The target was a PA14 domain-containing protein from Peronosporaceae, possibly a single domain of it: MRSTFLSALAVAALSLDCVSAHGYISDPAASFLDTSKKTSYVKTITADVNAAFQGQNWGWGGEAAVAAFTATFPNTGYASLRAMLDQQVSDCGNTRTDVSPVDVAGKTSMKWQNDDEHVGFVASHHGPCEIWLDDIMVGHQSDCVAAYGSGYPASVNVDFSQCKHSCTLRFYWLALHEPNWQIYKQCVPLTNKATRTLRLA

The starting design was a nanobody: EVQLVESGGGLVKPGGSLRLSCAASGFTISSNENLWFRQAPGKEREFVSAIRASGSTVYADSVKGRFTISRDNAKNSLYLQMNSLRAEDTAVYYCVTVTTTRLRDFSYWGQGTLVTVSS

A model of the two together, with the target as the first chain:
Amino acid sequence: MRSTFLSALAVAALSLDCVSAHGYISDPAASFLDTSKKTSYVKTITADVNAAFQGQNWGWGGEAAVAAFTATFPNTGYASLRAMLDQQVSDCGNTRTDVSPVDVAGKTSMKWQNDDEHVGFVASHHGPCEIWLDDIMVGHQSDCVAAYGSGYPASVNVDFSQCKHSCTLRFYWLALHEPNWQIYKQCVPLTNKATRTLRLA
Amino acid sequence: EVQLVESGGGLVKPGGSLRLSCAASGFTISSNENLWFRQAPGKEREFVSAIRASGSTVYADSVKGRFTISRDNAKNSLYLQMNSLRAEDTAVYYCVTVTTTRLRDFSYWGQGTLVTVSS
Repeated sequence: MRSTFLSALAVAALSLDCVSAHGYISDPAASFLDTSKKTSYVKTITADVNAAFQGQNWGWGGEAAVAAFTATFPNTGYASLRAMLDQQVSDCGNTRTDVSPVDVAGKTSMKWQNDDEHVGFVASHHGPCEIWLDDIMVGHQSDCVAAYGSGYPASVNVDFSQCKHSCTLRFYWLALHEPNWQIYKQCVPLTNKATRTLRLA
Repeated sequence: EVQLVESGGGLVKPGGSLRLSCAASGFTISSNENLWFRQAPGKEREFVSAIRASGSTVYADSVKGRFTISRDNAKNSLYLQMNSLRAEDTAVYYCVTVTTTRLRDFSYWGQGTLVTVSS
């Protein structure tokens, strides 16, 4: 009796995490469940997530994919990028909200960076992003690479006065550089001591 | 009501040129992002070019250097100048406008104009 065992040639998949440049919220500083993956996307999706994206060529990458996404997104029925991405990632991914909130008094921006690559937004990862303070959208860009650049860190303007006492910052970025779109979602629990200080003065 | 009407399509030989026009009504074209898409028979729709409200432009790699997007604010019209045309450029070309409100974005699509590049 001869049993043929398939010797699967395991092509050692090199860790693609080290090849793909990613980022994290450095200020107000996010806290992570796994600090070795703080720059990683939390999920990939394809155009199959919504019928409006189907029937289009998404293999262009770059600014072309962003332009196509921007023109197509209004036909999806989603009110916002957040609305679409929260259906895919219902929690805060690798970021924690069960930690001491970060005080944003005097801050006017969120900082985004990748320390290993010494960049802000990675230049190849064109795509839309949104910033929310609780249920208030405080930032939206069709292309965050184009808007904020690859300087270290990238500085994203945020009106933190919309965080009256405490709130949760939620940042969303969908990188469209290949047809497997990368979802970046990070959350930071915040407090705003400037609003309490102003009321007492 | 918002309308986009494309014109200027037709039959042209390889290496030739065409200029597509898109007349907009019901909104001001310069306040919005304006785009061209195309779809060849039996193929997926693909991005061609965009001009943002700022005036900055984007091109698909397949058309870069051959096609030029522009607009005329006085005529409320978008244009696509297509030079050095190839058989691969044969498609229905669509004019698209994206408008942004405080609450959401909207996109409006024209009916398309056919461009045929053939010997």

All structures were models, and effects on binding were computed from them rather than measured. Numbering runs sequentially along each chain, not by an antibody scheme.

The nanobody sat across a helical stretch of the target. Binder L35, F37, F47 and V98 covered target A64, A67, A68, T70 and A71, while binder R52 formed a salt bridge with target E63. On one side, framework residues E44 and R45 lay along the target's G55–N57 loop. On the other, CDR3 reached target P74.

## Trial 1: V58L

Binder V58, in CDR2, rested against target E63 and was changed to leucine. Predicted affinity increased, and the variant became the running best. L58 met the same glutamate, while binder E44 lost a hydrogen bond to the backbone of target N57. Leucine may have fitted better along the glutamate's nonpolar stem, although the contacts did not establish this.

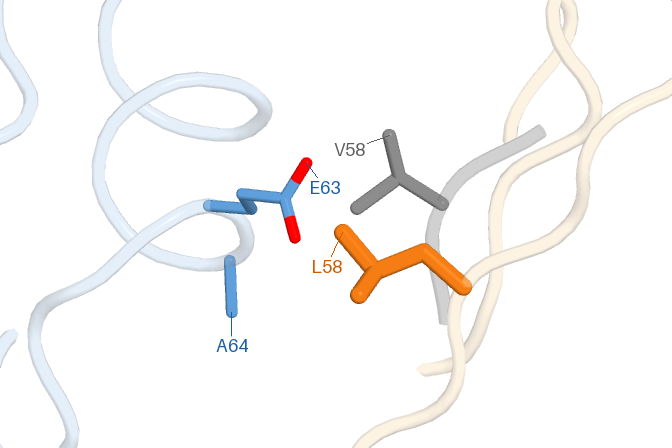
V58L beside target E63 and A64, with the old side chain gray, the new one orange and target residues blue. Dashes in these pictures mark polar contacts in a single prediction; the text counts only contacts that most of the models share.

## Trial 2: V98E and T100N

Two CDR3 residues were mutated: V98, which lay against target T70 and A71, and T100, which grazed target S142. The pair was strongly disfavored by the calculation and was dropped. No reliable pose emerged. Burying a carboxylate against the helix was a plausible cause, but the two mutations were not separated.

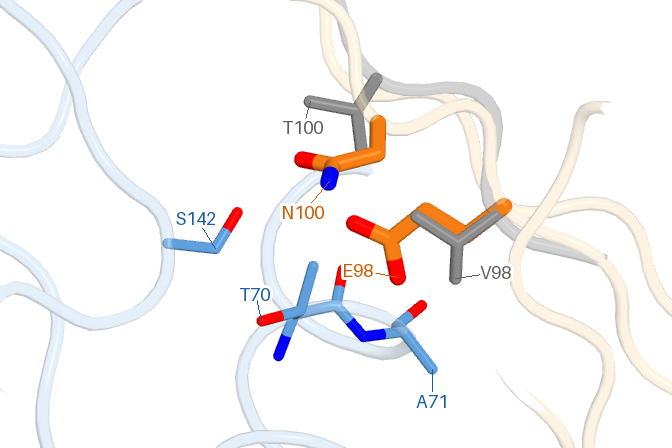
V98E and T100N laid onto the earlier pose, with target T70, A71 and S142.

## Trial 3: L58R and F106N

L58R replaced the leucine against target E63, and F106N replaced a CDR3 ring that only brushed target P74. Predicted affinity decreased sharply, so neither was kept. The nanobody could not be placed with confidence. Arginine might have been expected to pair with the glutamate, but its bulk, or the loss of a ring supporting CDR3, may have outweighed any attraction.

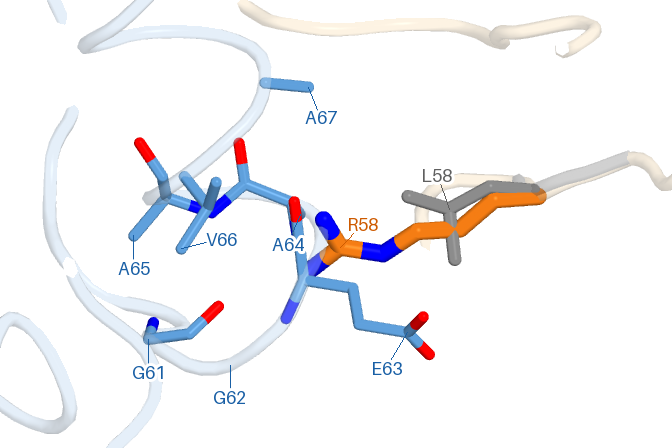
L58R superimposed on the earlier pose, with target G61 through A67.

## Trial 4: D105E

D105 in CDR3, which touched target T70 and hydrogen-bonded to target S142, was lengthened to glutamate. This was predicted to be advantageous and joined the running best. E105 still met T70 and now lay against target H140, forming a hydrogen bond with it. Since the charge was unchanged, the extra reach toward the target's strand probably mattered.

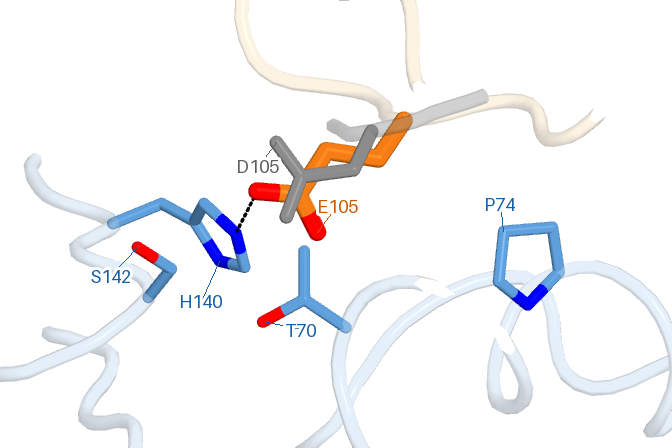
D105E with target T70, P74, H140 and S142.

## Trial 5: E33Y and R102G

E33 in CDR1, in faint contact with target A67 and T70, became tyrosine. R102 in CDR3, which had no stable partner on the target, became glycine. The calculation favored the pair, and both were carried forward.

Y33 settled against target T70, while G102 made no lasting contact. Binder F37 reached target Q56, binder R45 exchanged packing on Q56 for a backbone hydrogen bond, and binder E105 gained a hydrogen bond to target S142. An aromatic ring plausibly covered the threonine better than a carboxylate, though glycine may also have helped the loop adjust.

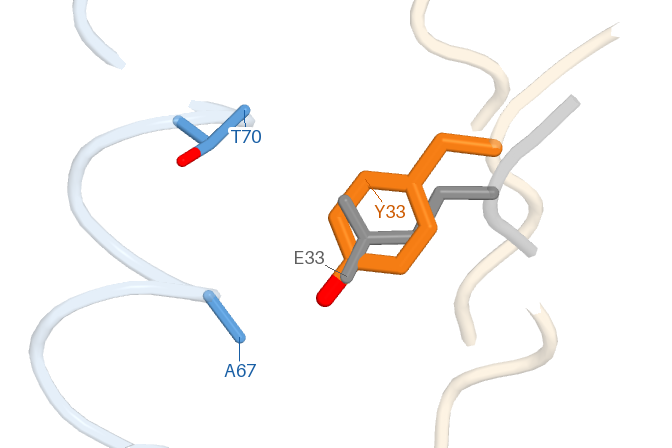
E33Y next to target A67 and T70.

## Trial 6: T99I and T101V

Two CDR3 threonines, neither in steady contact with the target, were made nonpolar. The mutations were predicted to be tolerated without benefit, and the running best stood. I99 and V101 did not engage the target either, which probably explained why their added hydrophobicity achieved little.

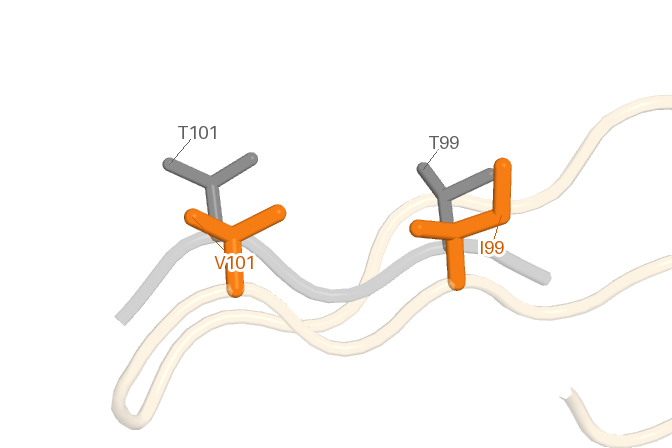
T99I and T101V, with no target residue near enough to draw.

## Trial 7: L103I

L103 in CDR3 lay across target strand residues M137, V138 and H140, and was changed to isoleucine. Predicted affinity stayed about level, and leucine was retained. I103 touched only M137. Binder E105 lost its hydrogen bonds to target H140 and S142, as did binder W109 to the backbone of target A71. These contacts appeared to be dispensable here.

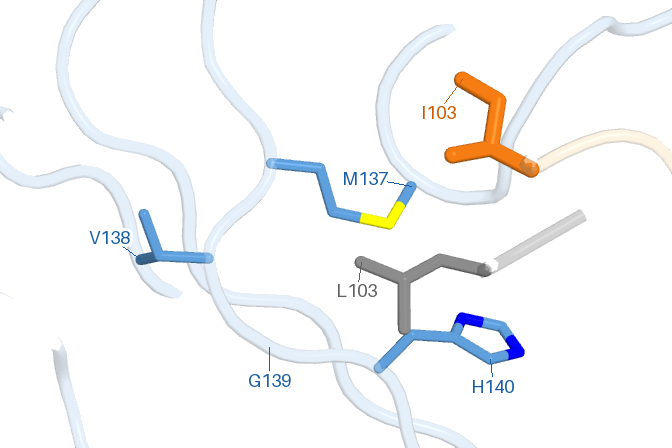
L103I with target M137, V138, G139 and H140.

## Trial 8: S107R

Arginine replaced S107 in CDR3, which hydrogen-bonded to the backbone of target A71 and nestled against A71 and P74. The mutation was predicted to be severely damaging and was discarded. The model gave no dependable binding pose. A long, charged side chain probably could not fit where serine had approached the helix so closely.

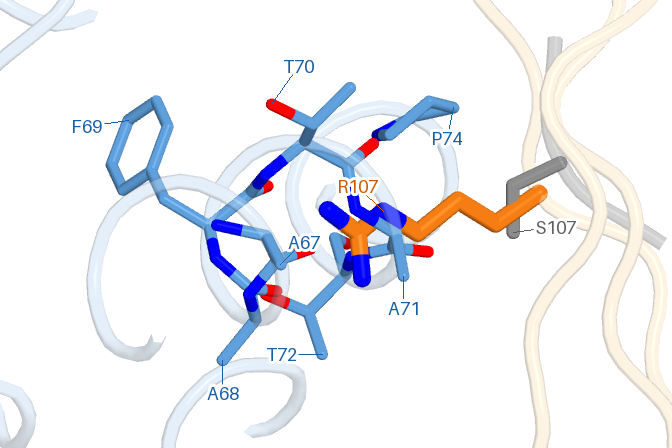
S107R laid onto the earlier pose, with target A67 through T72 and P74.

## Trial 9: L103K and F106R

Positive charges replaced binder L103, on target M137, V138 and H140, and binder F106, at the edge of target P74. The calculation was indifferent to the pair, which was not adopted. K103 had no stable target contact, R106 still skimmed P74, and binder E105 lost its hydrogen bonds. Both new side chains may have stayed exposed to solvent, where charge costs little.

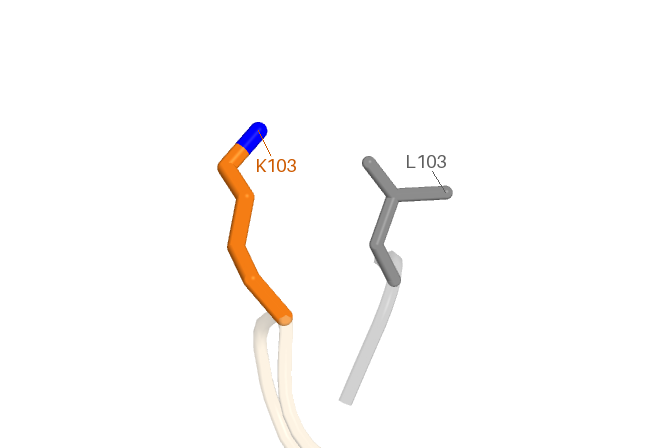
L103K with the old binder laid onto the new pose and no target residue close enough to draw.

## Trial 10: S107Q

Binder S107, set against target A71 and P74 and bonded to the A71 backbone, was next changed to glutamine. Predicted affinity decreased steeply, and serine stayed. Again no trustworthy pose was found. Glutamine is neutral and can form hydrogen bonds, so size seemed a better explanation than charge for both results at this position.

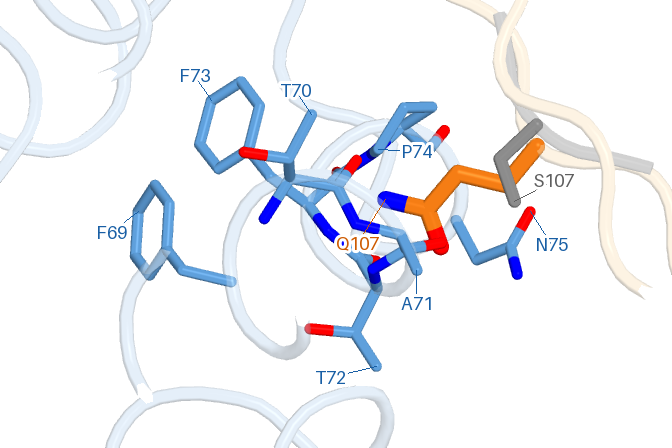
S107Q superimposed on the earlier pose, with target F69 through N75.

## Trial 11: V98Y and R104M

Binder V98, by now touching only target T70, became tyrosine, and R104 in CDR3, which grazed target A79, became methionine. The pair was predicted to be tolerated but did not displace the running best. Y98 reached target T70 and P74, while M104 had no lasting contact. Binder E105 traded its hydrogen bonds for packing against target F73 and P74, and binder L103 left target M137. Gains and losses may have cancelled.

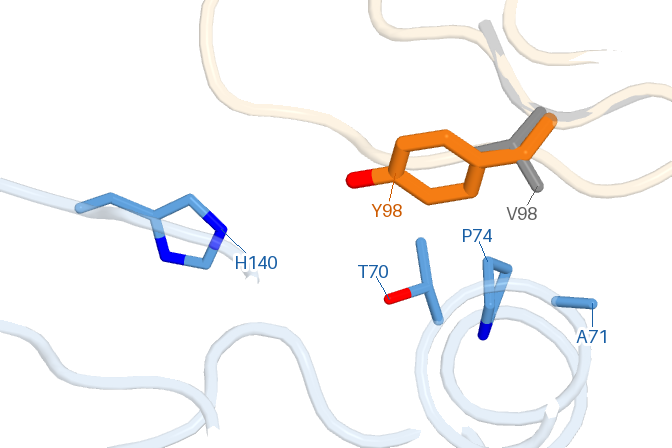
V98Y with target T70, A71, P74 and H140.

## Trial 12: V98I

The same valine against target T70 was enlarged to isoleucine. Predicted affinity was essentially unchanged, and valine remained. I98 touched target T70 and A71, and binder L103 added target G139, but binder Y33 lost T70. The position seemed to have room for a larger uncharged residue without rewarding it.

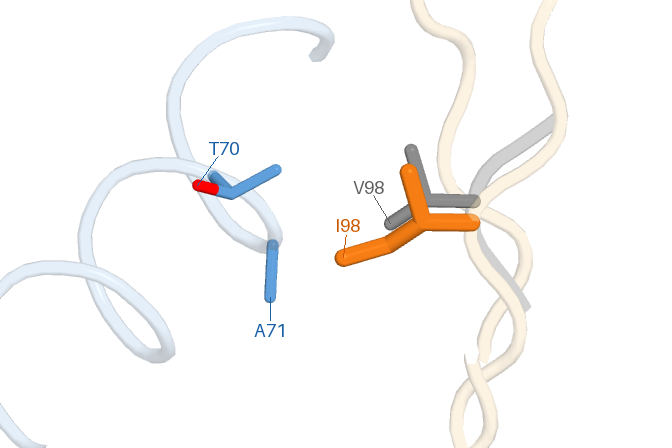
V98I beside target T70 and A71.

## Trial 13: Y33E and L103G

Binder Y33, against target T70, was returned to glutamate, and L103G removed the side chain covering target M137, V138 and H140. The combination was disfavored by the calculation and set aside. E33 only brushed target A67 and T70, and G103 scarcely reached M137. Hydrogen bonds from binder E105 to target H140 and binder W109 to target A71 disappeared. Losing the ring, loosening CDR3 with glycine, or both could have been responsible.

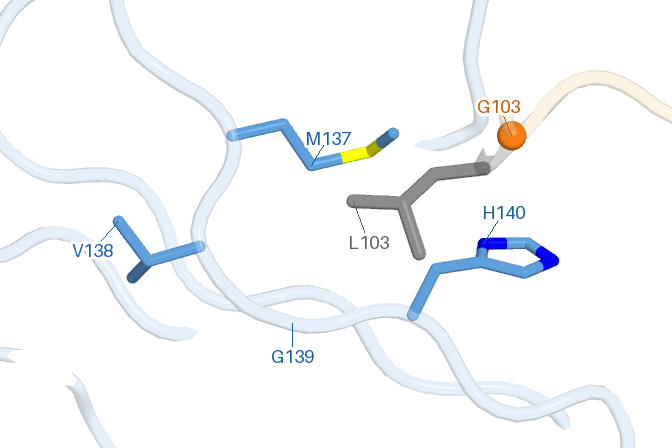
L103G with target M137 through H140.

## Trial 14: R104S

Binder R104, in marginal contact with target A79, was shortened to serine. This was predicted to be tolerated, with no gain, and was not kept. S104 had no steady partner, and the hydrogen bonds from binder E105 and W109 to the target were lost. The arginine apparently contributed little, and those bonds again looked expendable.

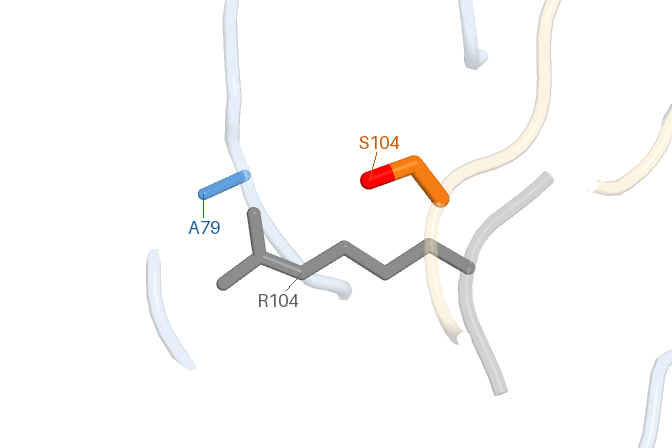
R104S near target A79.

## Trial 15: Y33K

Lysine replaced binder Y33, which rested on target T70. The mutation was predicted to be damaging, and tyrosine was retained. K33 hydrogen-bonded to target S142 instead, while binder F37 lost its contact with target Q56 and binder R45 lost its backbone bond to that residue. A new polar contact seemingly could not make up for the ring's packing and the losses at the loop.

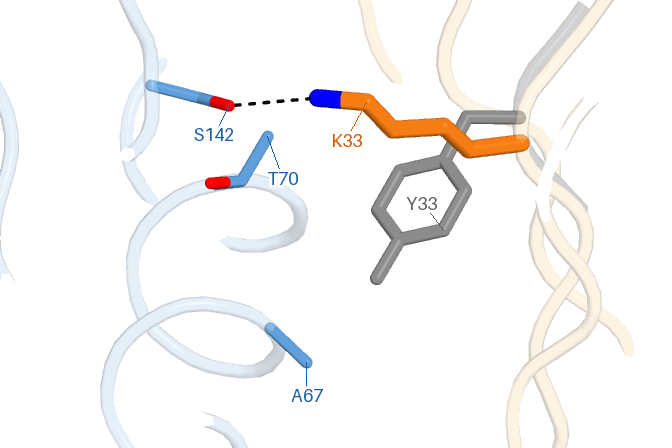
Y33K with target A67, T70 and S142.

## The final design

The overall best came from trial 5 and carried E33Y, V58L, R102G and D105E. The calculation strongly favored it over the start, and its interface was modelled with confidence.

Final sequence: EVQLVESGGGLVKPGGSLRLSCAASGFTISSNYNLWFRQAPGKEREFVSAIRASGSTLYADSVKGRFTISRDNAKNSLYLQMNSLRAEDTAVYYCVTVTTTGLREFSYWGQGTLVTVSS

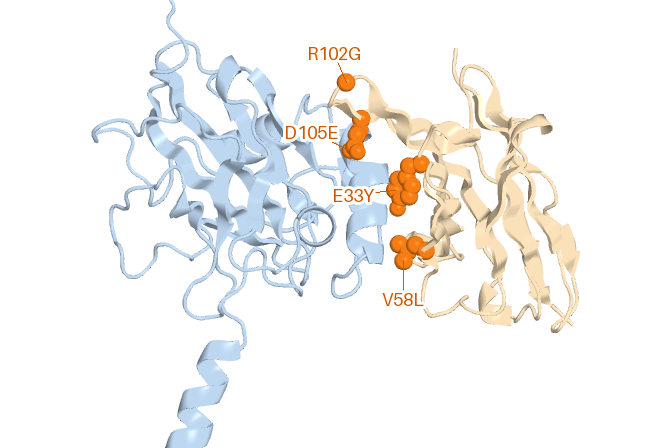
The final complex, with the target pale blue, the binder pale orange and side chains that differ from the start as orange spheres.

## What this target wants from a binder

The predictions favored nonpolar cover for the target's alanine-rich helix, supplied by binder L35, F37, F47 and W109, with binder E44 and R45 lying along the target's G55–N57 loop. These positions were never mutated, so their importance was inferred from the models alone.

Among the binder positions tested, the calculation preferred a small serine at 107 against target A71 and P74, and tyrosine at 33 against target T70. It also favored leucine over valine at 58, beside target E63, and glutamate over aspartate at 105, near target H140 and S142, although the glutamate's hydrogen bonds could be lost without evident cost. Position 98 accepted valine, isoleucine or tyrosine, and positions 99, 101, 103 and 104 allowed some variation.

The clearest things to avoid were long side chains at 107 and lysine at 33. Glutamate at 33 or 98, arginine at 58, glycine at 103 and asparagine at 100 or 106 were also suspect, but each was introduced only as part of a disfavored pair.